Engineer: The target is a DUF4363 family protein from Ammoniphilus sp. CFH 90114: MLLVSCVNPFKVPMTEQQDIKSWILKAEKEISKDNWREAQKIGNELSDGWGSIRKRISLNASSDEMTQMDIAIEQFKVYVKEEDKTVALAEVERLKQLWQTLASL

The starting binder is an antibody Fv: VH: QVQLQESGPGLVKPSETLSLTCTVSGYSISSGHVWGWIRQPPGKGLEWIGSIGRDGKTLYNPSLKTRVTISVDTSKNQFSLKLSSVTAADTAVYYCARLLWGKIVLNPDDENAREIWGQGTMVTVSS VL: QSALTQPPSASGSPGQSVTISCTGTSSDVGDYQPVSWYQQHPGKAPKLMIYEVSIRPSGVPDRFSGSKSGNTASLTVSGLQAEDEADYYCSSLDDDDNLVFGGGTKLTVL

How does it sit?

Analyst: Every structure, gain, loss and tie here is computed rather than measured. HC and LC mark the binder's heavy and light chains, each numbered sequentially; residues without them are the target's.

In CDR-H3, HC I104 and HC L106 lie against the target's last helix, while HC K103 and HC V105 hydrogen-bond to Q17. HC V34, HC R54 and HC W101 gather around L59 and N60. The light chain covers P13 through Q17, plus K55 and R56.

Engineer: HC K103 hydrogen-bonds to the backbone of A103 and L105 as well. Give me a call on HC K103Q: keep, cut, or indifferent?

Analyst: Cut; predicted binding worsens. The variant has no reliable pose, so the reason is uncertain, but lysine's positive charge may suit the exposed carbonyls at the helix end.

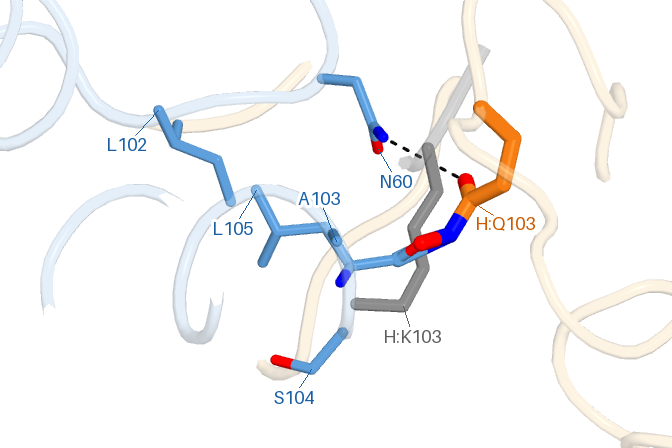
HC K103Q, old side chain gray and new orange, with target N60 and L102 through L105 in blue. In every panel, a dashed line is a polar contact in that particular model; the text goes by what most predictions agree on, which may be fewer bonds.

Engineer: HC V34 in CDR-H1 touches target L59, and the HC V105 backbone bonds to Q17. What's the likely effect of HC V34H with HC V105M?

Analyst: Likely a large loss in binding. No trustworthy pose emerges. Either larger side chain could crowd the interface, but I can't separate them.

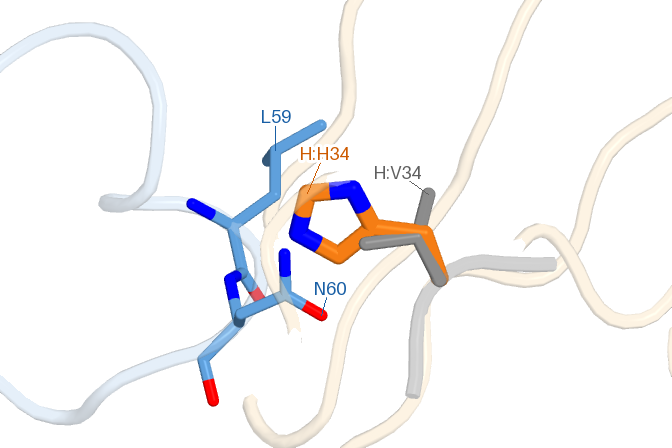
HC V34H, laid onto the earlier pose, with target L59 and N60.

Engineer: LC Y32 in CDR-L1 rests against P13 and E16, its backbone bonded to R56. Does LC Y32F hurt binding?

Analyst: No, predicted binding is essentially unchanged, so the start remains the incumbent. Phenylalanine keeps E16 and R56 and trades P13 for S52, suggesting the hydroxyl is dispensable.

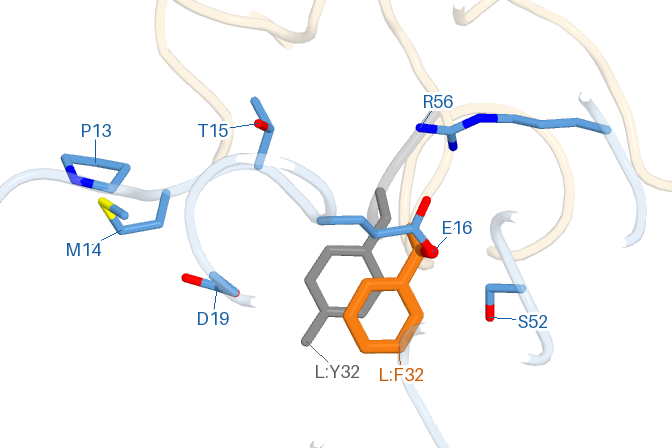
LC Y32F with target P13, E16, S52 and R56.

Engineer: HC L59 in CDR-H2 only grazes the target's own L59. Which direction does affinity move with HC L59G?

Analyst: Downward, in the prediction. Glycine still grazes it, but CDR-H3 loses contacts with Q17, Q100 and A103. Perhaps leucine supports the binder's loops and flexible glycine loosens them.

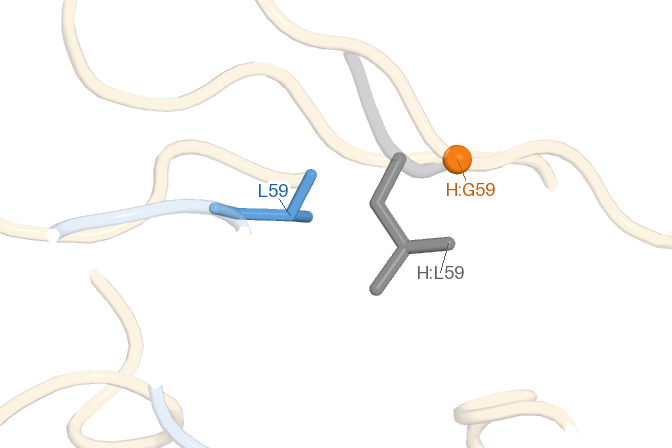
HC L59G with target L59.

Engineer: HC G102 in CDR-H3 brushes Q17, I57 and N60. Keep, cut, or indifferent on HC G102P?

Analyst: Cut; modelled binding worsens. Proline meets R56 and I57 and gains a backbone bond to Q17, but the pose shifts and HC K103 loses its bonds to Q17, A103 and L105. The loop may need glycine's small size or flexibility.

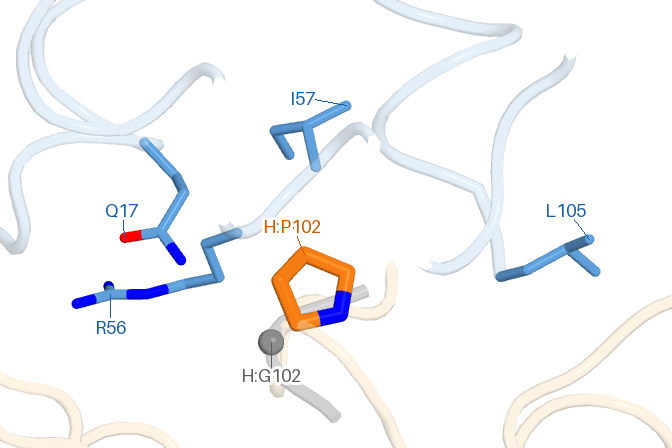
HC G102P with target Q17, R56, I57 and L105.

Engineer: HC R54 in CDR-H2 pairs backbones with target L59, touches N60 and forms a salt bridge with E65. What should I expect from HC R54L?

Analyst: Likely a gain in binding, making this the incumbent. Leucine gives up the salt bridge, keeps the rest and adds A61 and S62. The binder resettles: HC H33 reaches N60 and L105, and HC K103 trades earlier hydrogen bonds for one to N60. A compact nonpolar side chain seems to fit this target loop better.

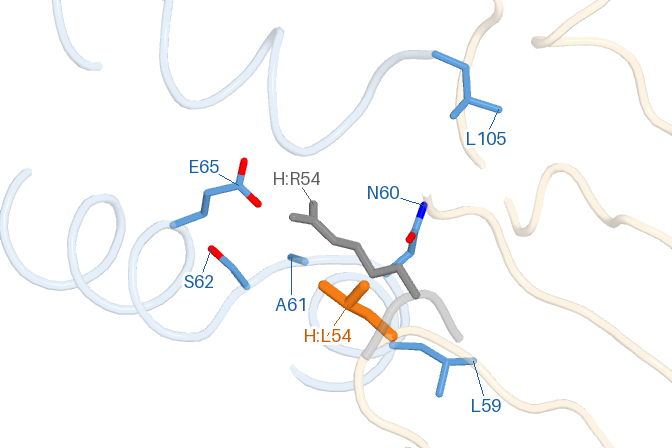
HC R54L with target L59 through S62 and E65.

Engineer: HC A113 in CDR-H3 now sits against L105. Does HC A113S hurt?

Analyst: Yes, it hurts predicted binding. Serine holds no lasting contact, and HC H33 also loses L105, though HC I104 gains I57 and W99. A hydroxyl probably suits that leucine less well than a plain methyl.

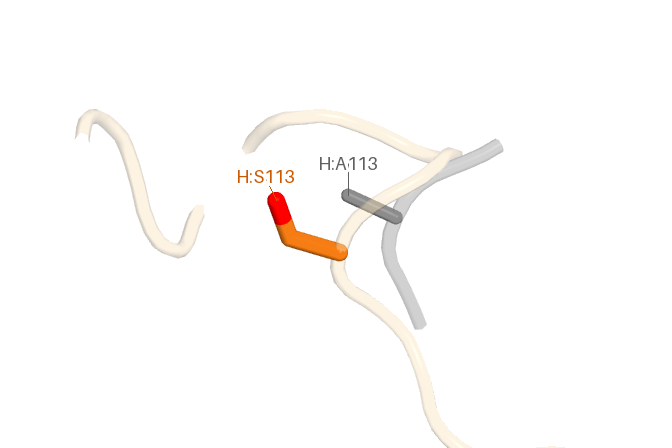
HC A113S, the old binder laid onto the new pose, with no target residue near enough to draw.

Engineer: LC D97 in CDR-L3 touches R56 and hydrogen-bonds to its backbone. Which way does affinity go with LC D97V?

Analyst: Upward, as computed, and the change joins the incumbent. Valine loses that bond, and LC E52 loses one to Q18, but valine lies against both K55 and R56. Their charged tips sit on long hydrocarbon stems, which plausibly welcome a nonpolar neighbor.

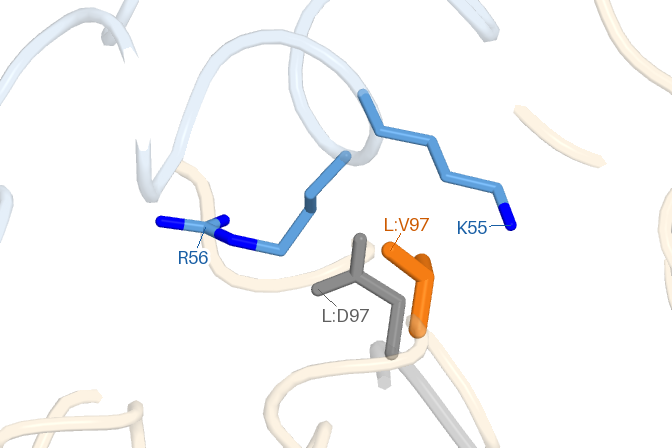
LC D97V with target K55 and R56.

Engineer: HC L54 bonds to target L59 and covers N60 through S62; the HC G102 backbone now bonds to Q17 and R56. Your call on HC L54M with HC G102I?

Analyst: Cut; predicted binding worsens sharply. Methionine lets go of A61 and S62, while isoleucine touches R56 and I57 without glycine's bonds. The pose moves, and HC I104 loses its backbone pairing with L105. That fits a need for glycine, though either change could be responsible.

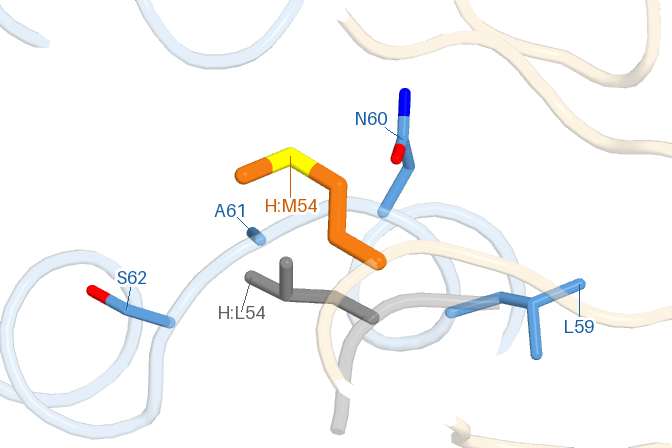
HC L54M with target L59, N60, A61 and S62.

Engineer: HC G32 in CDR-H1 hardly reaches N60. What's the likely effect of HC G32R?

Analyst: Likely a loss in binding. Arginine gains a backbone bond to N60, a salt bridge with E65 and contact with L105. However, the pose shifts and HC K103 loses contacts with N60, L102 and A103. The bulky newcomer may displace more than it adds.

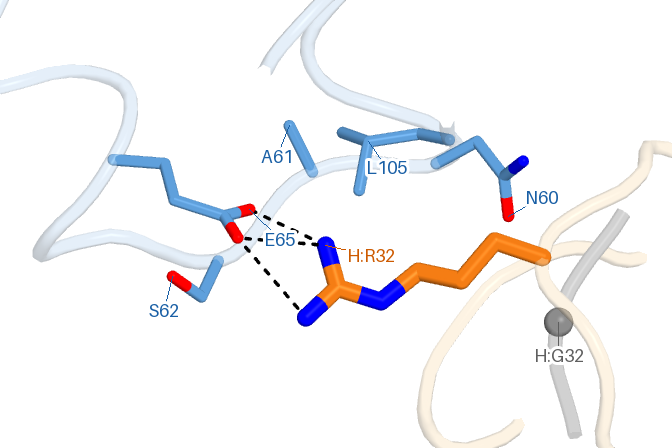
HC G32R with target N60, E65 and L105.

Engineer: LC S54 in CDR-L2 has no stable target contact. Does LC S54Y hurt binding?

Analyst: Yes, it is expected to. Tyrosine reaches P13, but the binder moves and HC K103 loses those same contacts. Accommodating the ring may disturb CDR-H3's seating.

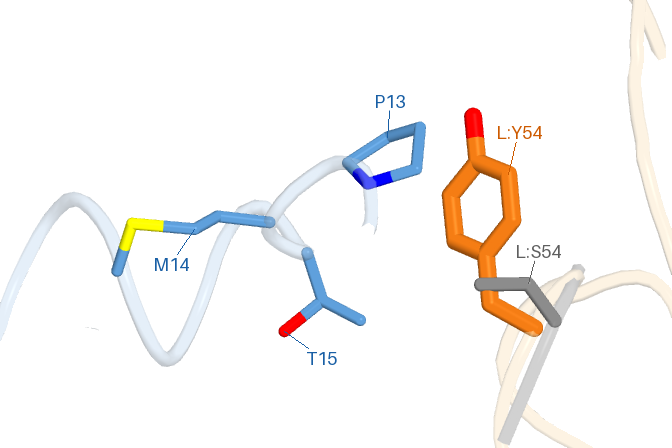
LC S54Y, the old binder laid onto the new pose, with target P13, M14 and T15.

Engineer: HC G32 skims N60, and LC D96 in CDR-L3 now only skims K55. Where does affinity move with HC G32T plus LC D96K?

Analyst: Nowhere; predicted affinity stays put, as does the incumbent. Threonine gains a backbone bond to N60 while HC K103 loses its bond there, possibly an even trade. LC K96 scarcely meets K55, which may explain why reversing the charge is tolerated.

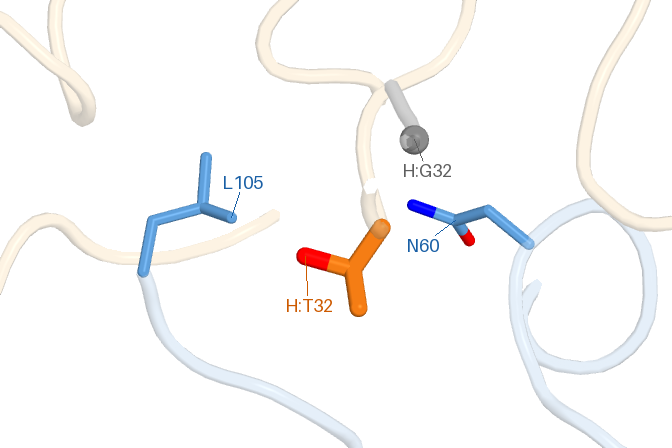
HC G32T with target N60 and L105.

Engineer: HC H33 in CDR-H1 touches L105 and bonds to N60 through its backbone. Keep, cut, or indifferent on HC H33N?

Analyst: Indifferent; modelled binding is flat, and histidine stays. Asparagine keeps the backbone bond and loses L105, so the ring's contact seems to add little.

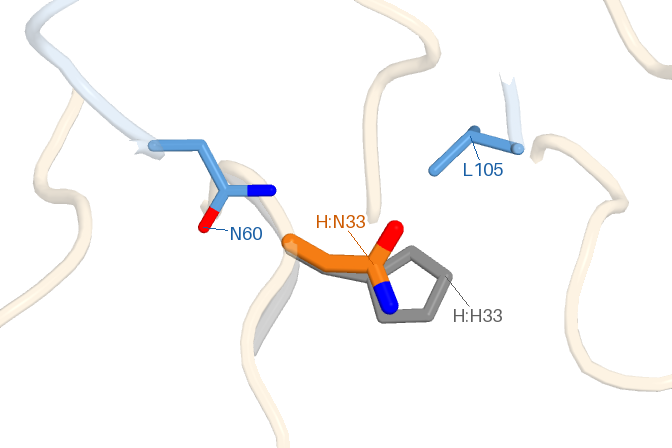
HC H33N with target N60 and L105.

Engineer: HC T58 in CDR-H2 grazes target L59. LC Y32 now lies along M14 through E16, pairing backbones with E16. What's the likely effect of HC T58Y with LC Y32L?

Analyst: Likely a gain in binding, and both enter the incumbent. Leucine keeps those contacts and adds D19, the LC D96 backbone bonds to K55, and HC Y58 remains peripheral. The new contacts are on the light chain, but this step isolates neither change.

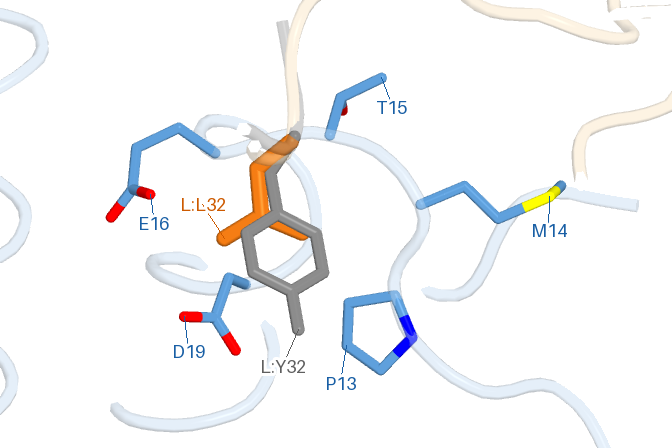
LC Y32L with target P13 through E16 and D19.

Engineer: HC L59 now rests on target L59, and HC W101 in CDR-H3 on that leucine and R56. Does HC L59I with HC W101K hurt?

Analyst: Yes, it hurts predicted binding badly. Both new residues make only glancing contact, the pose shifts, and HC K103 loses its bonds to N60 and L102. Replacing a broad ring with a positive charge beside R56 is a plausible cause, though isoleucine may contribute.

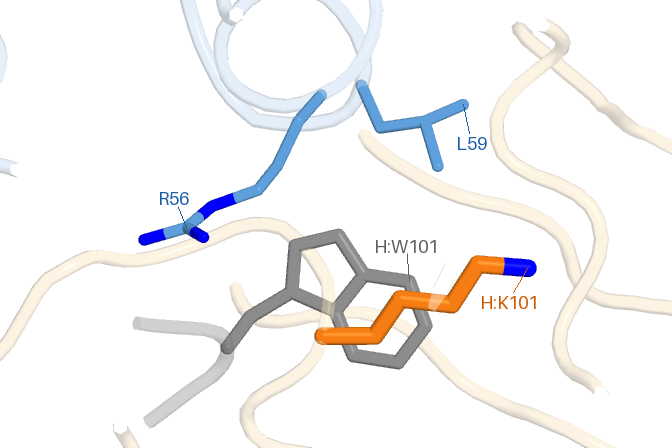
HC W101K with target R56 and L59.

Engineer: LC L32 contacts M14 through E16 and D19; LC V97 contacts K55 and R56. Which direction does affinity move with LC L32Y plus LC V97A?

Analyst: Nowhere, by prediction, so the incumbent stands. Tyrosine settles elsewhere, against Q18 through I20, G49 and I53, with hydrogen bonds to Q18, W23 and R56. Alanine still touches K55 and R56. Both may be tolerated, or their effects may cancel.

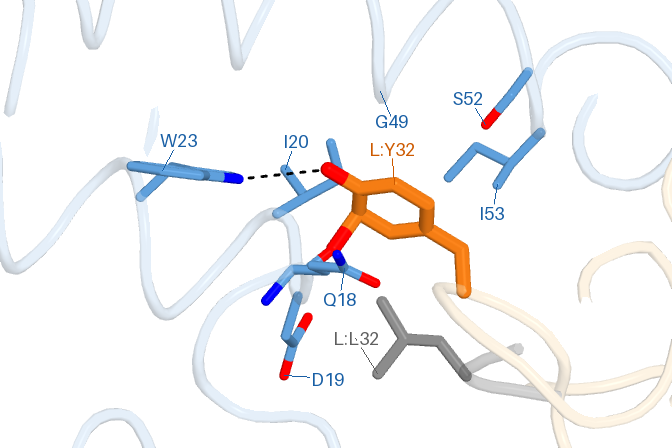
LC L32Y with target Q18 through I20, W23, G49 and I53.

Engineer: Which design comes out best?

Analyst: The one carrying HC R54L, HC T58Y, LC Y32L and LC D97V. It is predicted to bind far better than the start, with a confidently modelled interface.

Its sequence: VH: QVQLQESGPGLVKPSETLSLTCTVSGYSISSGHVWGWIRQPPGKGLEWIGSIGLDGKYLYNPSLKTRVTISVDTSKNQFSLKLSSVTAADTAVYYCARLLWGKIVLNPDDENAREIWGQGTMVTVSS VL: QSALTQPPSASGSPGQSVTISCTGTSSDVGDLQPVSWYQQHPGKAPKLMIYEVSIRPSGVPDRFSGSKSGNTASLTVSGLQAEDEADYYCSSLDDDVNLVFGGGTKLTVL

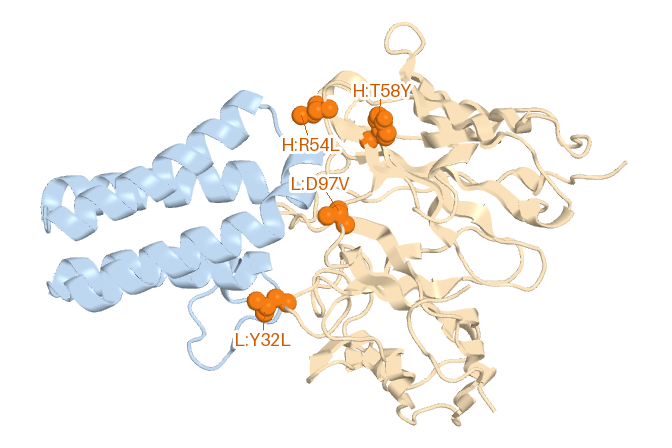
The whole final complex, target pale blue and binder pale orange, with side chains that differ from the start as orange spheres.

Engineer: What does this target want from a binder?

Analyst: The predictions favor nonpolar cover from K55 into the following loop: leucine at HC 54, a small hydrophobic residue at LC 97, and retention of HC V34, HC L59 and aromatic HC W101. At the target's tail, they favor lysine at HC 103 bonding to the backbone of L102 and N60, backbone pairing by HC I104 and HC L106, and alanine at HC 113 against L105. Near M14 through D19, LC 32 appears to accept leucine or an aromatic ring.

They disfavor replacing HC G102, putting glycine at HC 59 or a hydroxyl at HC 113, and adding large side chains at HC 32 or LC 54. An extra contact or salt bridge is no assurance of a predicted gain, especially when it unsettles CDR-H3.